# Fitting a minibinder to bacterial lactoylglutathione lyase

This site on bacterial lactoylglutathione lyase mixes aromatic and aliphatic side chains with charges of both signs. The chemical problem for a binder is to cover the greasy surface without leaving the neighbouring polar groups cut off from water and short of partners.

Target sequence: MAKIRHIAIATQDPDKAVEFYKSAFGFRELRKLDNERARGYFLTDGSINIALLKFKTDQLGKGLDYVGLHHFGVYTEDADGCVEKVLAMGGEPYVDEMELTPVDDGKYRRPDKFRGHEGIIFDVADKPWPGTEEYDRA

Starting binder, 69 residues: SEIERLIEEMKSLDKLVFKYLRAGNKEAAKATNKILAEKVKEYMSLARKEGVPRMEIDFVLIDGGFFSQ

Folding the sequences together gives this model.
């Protein structure tokens, strides 16, 4: 069974968002990020990697001022089998030219991104996200 | 250090990729992205040899577009 291990939230004020969730829920900050795609933070609750990002590219086609769920990611040791099921159920590969540079690190396949039911975006990966139990065990 | 130099080169290449994409030059963006991918491989090899923490390496990969944000 694949497990939810990543959630990316689009926000217009990632600095306030990170302070809200750290204060309200005690989430641990993993990394600050500022690159050509987004600015913000990665957090964890010990189980799920959480990205709070102000996006600089309109990946959803909803405008850069969108606030809400951007995408989620599932972890599975059988990523190829999971991808086959996603495609069989009508999911489509999501290609973001600005994000997809294949790098073979010799251990994991590159995570795949899809548009699923009603266009919801998600990742399928056998590489664990930082701040998760699978990451710590790997 | 050599690691810091590689990171700065990767950041510069990523900016150049986006410059080409914004200009509509997909061929130059793709060629530049290929060079960036090779620099990421060089970074991973060197960083692992020098004992850079695994999480730091993985976040550099995220900046290079290898792992989803």

All structures and outcomes here came from computational prediction, and binding was never measured. Each mutant was made from the best design so far, called the baseline, and compared with it.

## 1. G64F

With G64F, in the binder's third helix, predicted binding was stronger, and this mutant became the baseline. Gly64 had made no steady contact, and the new ring only grazed target Arg37. Replacing a flexible glycine may have steadied the helix. Elsewhere, binder Gln69 gained contact with target Phe42 and Leu53.

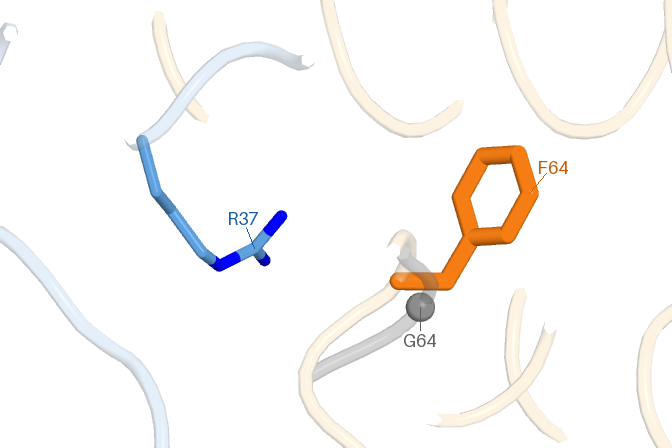
G64F beside target Arg37, with the old side chain gray, the new one orange and the target blue. In every panel, a dashed line is a polar contact in that particular model; the description keeps to bonds found in a majority of the models.

## 2. A29L and F59Q

Combining A29L in helix 2 with F59Q in helix 3 came out far behind in the prediction, and both were dropped. Binder Phe59 had rested against target Leu30, Arg31, Phe42 and Pro130, whereas glutamine reached only Arg31. Uncovering that largely hydrophobic patch was the likely cause, although A29L, with no steady contact before or after, was not tested alone.

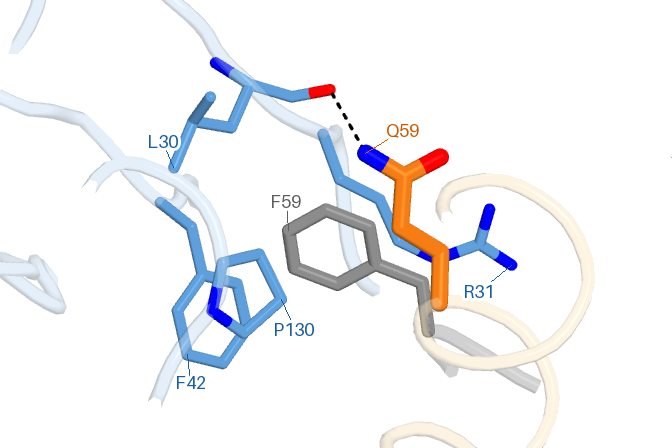
F59Q with target Leu30, Arg31, Phe42 and Pro130.

## 3. A37M and M55V

A37M in helix 2 plus M55V in helix 3 was predicted to be neutral, so the baseline stood. The longer binder Met37 lay against target Pro102 and Val103, while the shorter Val55 kept target Tyr135 but lost Leu30 and Pro130. Gain and loss may have cancelled.

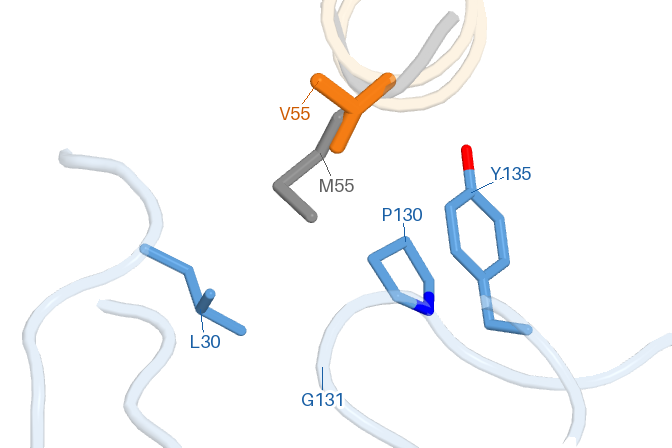
M55V near target Leu30, Pro130 and Tyr135.

## 4. E56Q and F66Y

E56Q in helix 3 and F66Y in the binder's tail loop left predicted binding about the same, and neither was kept. Removing the charge of binder Glu56 broke its salt bridge to target Arg31. The tyrosine kept the old ring's contact with target Val103 but lost Pro102.

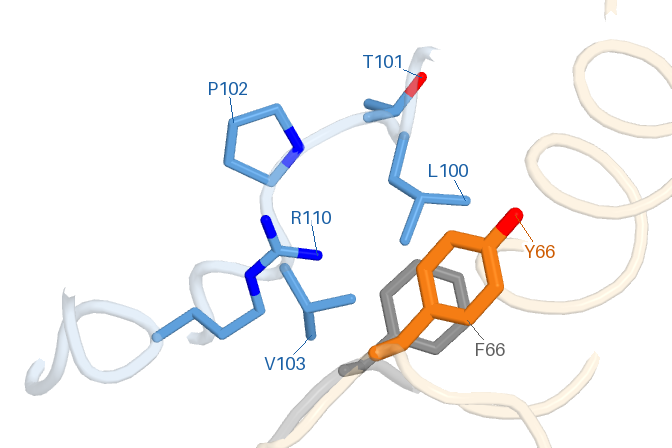
F66Y beside target Thr101, Pro102, Val103 and Arg110.

## 5. R54E and Q69L

The mutant carrying R54E in helix 3 and Q69L at the C-terminus came out level in the prediction and was set aside. Binder Arg54 had hydrogen bonded to the backbone of target Tyr135 and Ala138; glutamate offered only a backbone hydrogen bond to Tyr135. Leucine touched target Phe42 and Leu53, as the glutamine had.

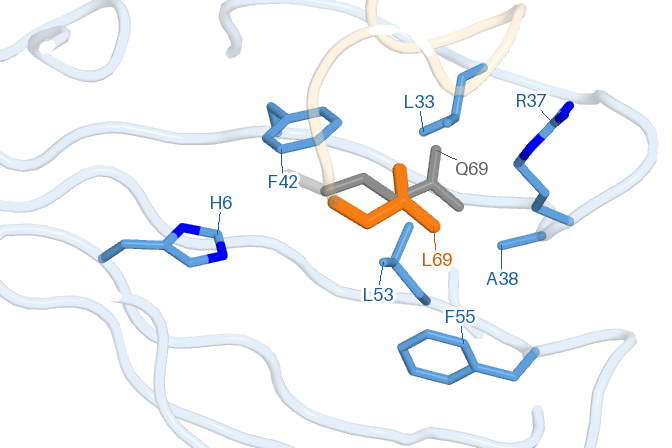
Q69L among target His6, Arg37, Phe42 and Leu53.

## 6. N33R and I62N

Together, N33R in helix 2 and I62N in helix 3 were predicted to be beneficial, and both joined the baseline. The contacts did not explain why. Binder Asn33 had touched target Leu100, while the arginine sat near the like charge of target Arg37, normally a liability. Binder Asn62 met target Phe42 just as isoleucine had.

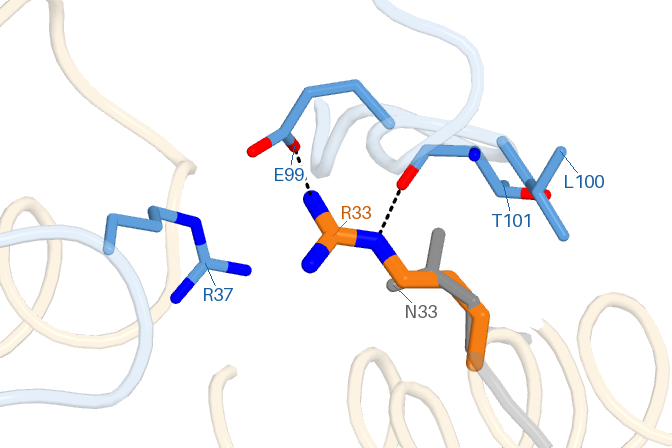
N33R with target Arg37, Glu99, Leu100 and Thr101.

## 7. Q69F

Q69F was expected to leave affinity essentially unchanged and was not retained. In this baseline, binder Gln69 made only a backbone hydrogen bond to target His6. Phenylalanine nestled against target Phe42, Trp129 and Pro130, a chemically sensible match that nevertheless brought no predicted advantage.

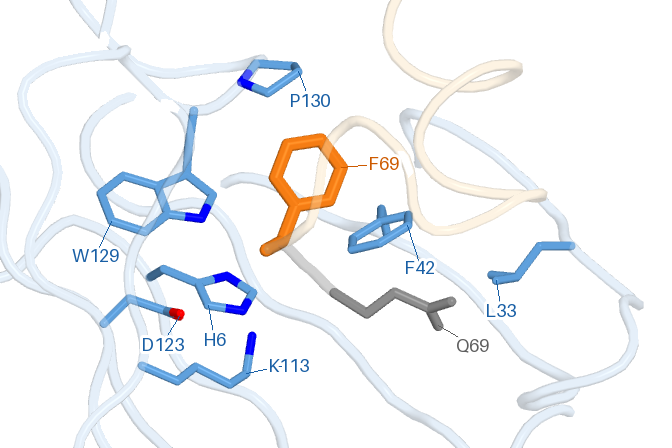
Q69F among target His6, Phe42, Trp129 and Pro130.

## 8. F64W and F66Y

With F64W and F66Y, predicted binding was weaker, and the baseline stayed. Binder position 64 lost its backbone hydrogen bond to target Arg37. Binder position 66 left target Thr101, Pro102 and Val103 for Asp105, Arg110 and Pro111. Since F66Y had been tolerated in mutant 4, the bulky tryptophan was the likelier culprit, though the backgrounds differed.

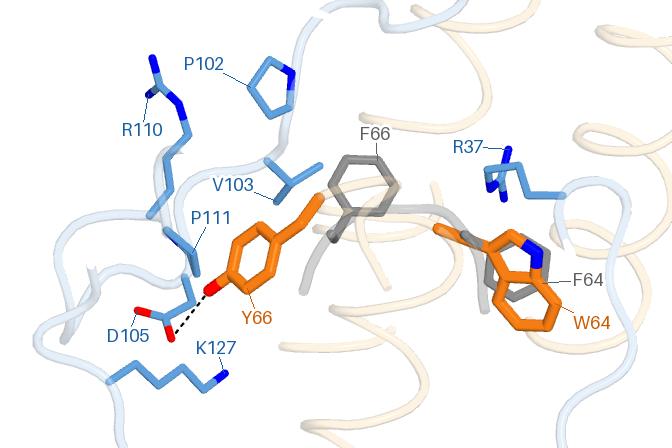
F64W and F66Y with target Arg37, Val103, Asp105, Arg110 and Pro111.

## 9. F18L and S68D

F18L in helix 1 with S68D in the tail was predicted to be deleterious and was discarded. Binder Phe18 had spanned target Glu36, Arg37, Thr57 and Met98; leucine reached only Glu36. Binder Ser68 had hydrogen bonded to target Asp123, which probably repelled the new aspartate despite its salt bridge to target Lys113. Either edit could have been responsible.

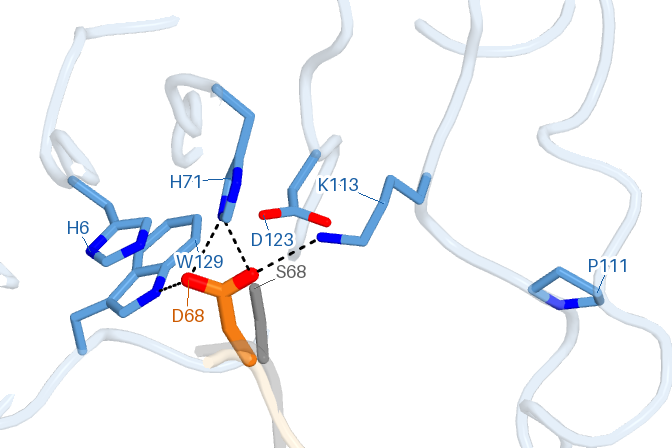
S68D near target Pro111, Lys113 and Asp123.

## 10. A37V and F66D

A37V with F66D made no real difference to predicted binding, leaving the baseline in place. Binder Val37 touched target Pro102. Binder Asp66 gave up the ring's contacts with target Thr101 and Val103 but formed a salt bridge to Lys127, which may have compensated.

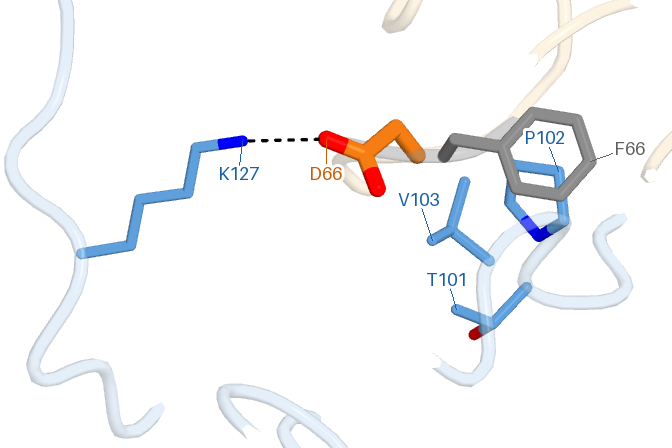
F66D with target Thr101, Pro102, Val103 and Lys127.

## 11. F59L

On its own, F59L was expected to reduce affinity, so the binder kept Phe59. Leucine still touched target Leu30, Arg31 and Pro130 but fell short of Phe42, and binder Glu56 lost its salt bridge. Hydrophobicity alone was apparently insufficient here without the reach and flat face of the ring.

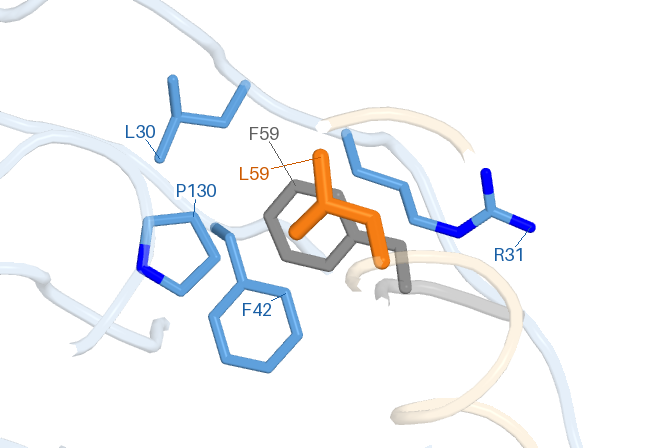
F59L beside target Leu30, Arg31, Phe42 and Pro130.

## 12. D14E and L21F

The helix 1 edits D14E and L21F came out behind in the prediction and were dropped. Binder Glu14 preserved the salt bridge to target Arg37, and binder Phe21 added contact with target Glu97. The cost may have lain farther away, where binder Phe64 lost its backbone hydrogen bond to target Arg37.

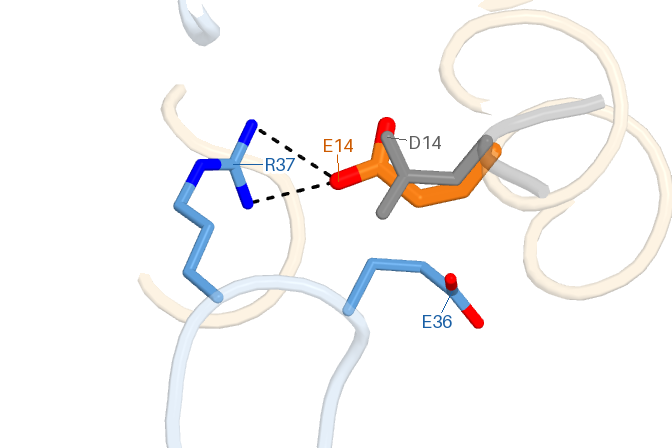
D14E next to target Glu36 and Arg37.

## 13. K15L and F64W

Pairing K15L in helix 1 with F64W made predicted binding much weaker, and neither was kept. Leucine touched target Glu36 as lysine had, but without a complementary charge. Tryptophan lay against target Asn35, and binder positions 63 and 64 both lost backbone hydrogen bonds to target Arg37. As in mutant 8, the larger ring may have disturbed the fit.

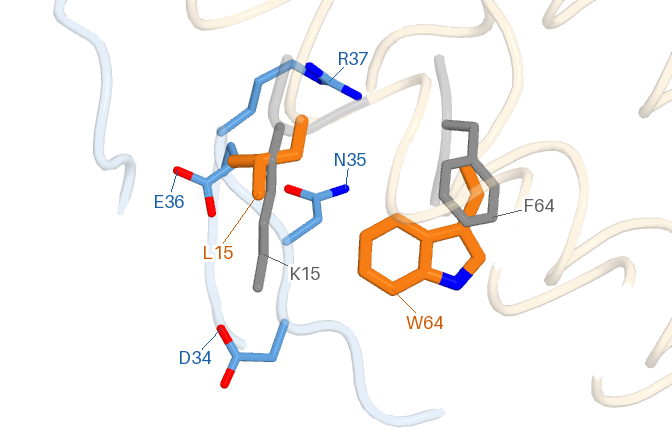
K15L and F64W along target Asp34, Asn35, Glu36 and Arg37.

## 14. V17Y and Q69M

V17Y in helix 1 with Q69M was expected to enhance affinity, and this became the baseline. Binder Val17 had made no steady contact, whereas tyrosine reached target Glu97 and hydrogen bonded to it. The flexible methionine settled against target Phe42, Trp129 and Pro130. The binder also shifted, and its Ser68 gained a hydrogen bond to target Lys113. Neither edit could be credited separately.

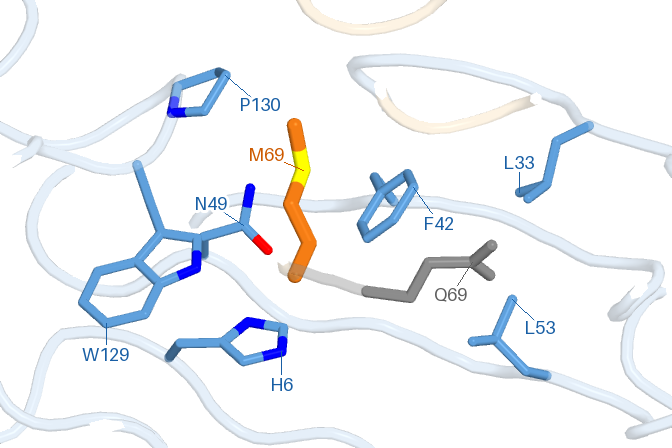
Q69M among target His6, Phe42, Trp129 and Pro130.

## 15. V40I and E56R

V40I in helix 2 with E56R was predicted to be neutral and was not carried forward. Isoleucine made fuller contact with target Val103, which valine had only brushed. Reversing the charge of binder Glu56 removed its salt bridge to target Arg31, suggesting again that this bridge was dispensable.

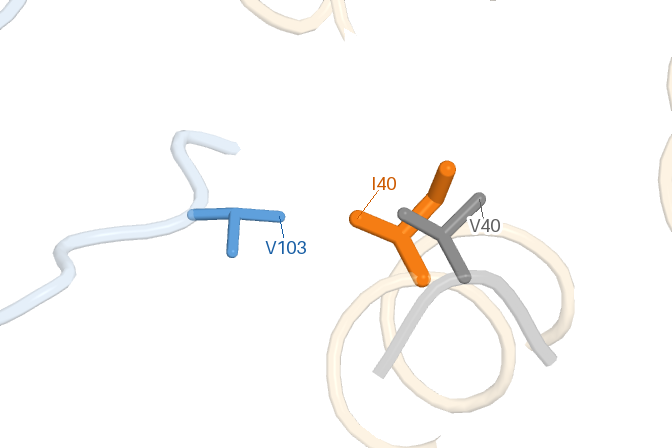
V40I beside target Val103.

## 16. M55E and E56R

M55E with E56R fell behind in the prediction, so the baseline held. Binder Glu55 lost methionine's contact with target Leu30 and placed a charge against Pro130 and Tyr135. Because E56R had just been tolerated, the likelier problem was a carboxylate on this largely nonpolar surface.

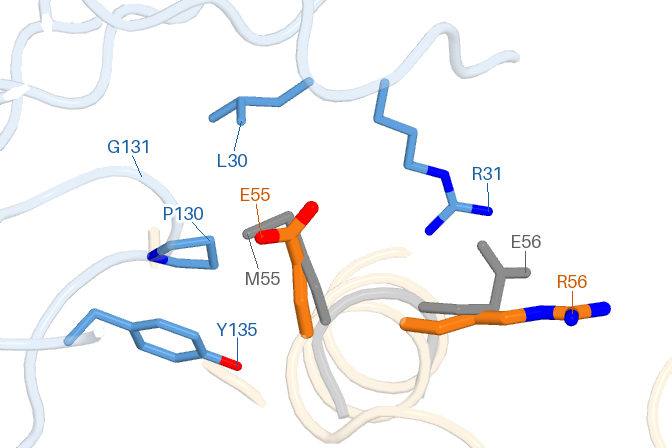
M55E and E56R with target Leu30, Arg31, Pro130 and Tyr135.

## 17. F18Q and M69L

F18Q with M69L was predicted to be strongly deleterious and was rejected. Binder Phe18 had covered target Glu36, Arg37 and Thr57, while glutamine hardly reached Glu36. The binder shifted, and its Asp14 and Lys15 lost their contacts with that target loop. Removing the ring may have unseated helix 1, although binder Leu69 also lost contact with target Trp129.

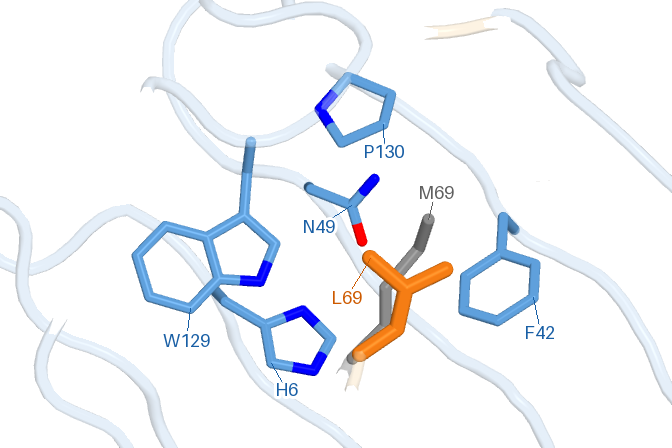
M69L near target Phe42, Trp129 and Pro130.

## What the predictions favor for this target

Mutant 14 was the best design overall. It carried V17Y, N33R, I62N, G64F and Q69M, and came out far ahead of the start in the prediction, with a confidently modelled interface.

Final sequence: SEIERLIEEMKSLDKLYFKYLRAGNKEAAKATRKILAEKVKEYMSLARKEGVPRMEIDFVLNDFGFFSM

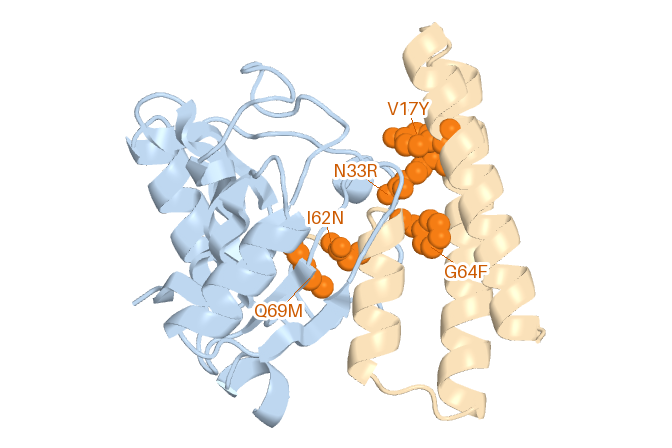
The final complex, with the target pale blue, the binder pale orange and side chains that differ from the start as orange spheres.

The predictions favored phenylalanine at binder position 59, over target Leu30, Phe42 and Pro130. Less directly, they supported another at binder position 18, against target Glu36 and Arg37, and methionine at binder position 55. At binder position 64, phenylalanine beat glycine, while both tryptophan mutants fell behind.

Binder Tyr17, reaching target Glu97, and binder Met69, beside target Trp129, were favored as a pair. So were binder Arg33 and Asn62, with the arginine forming a salt bridge to target Glu97 in the final model. Polar support came from binder Asp14 at target Arg37 and the small, neutral binder Ser68 at target Lys113 and Asp123. Binder positions 37, 54, 56 and 66 appeared more forgiving.

The predictions argued against smaller or polar replacements for the binder's Phe18 and Phe59, extra bulk at its position 64, and negative charge at its positions 55 and 68. Of these warnings, only the one for Phe59 rested on an edit tested alone.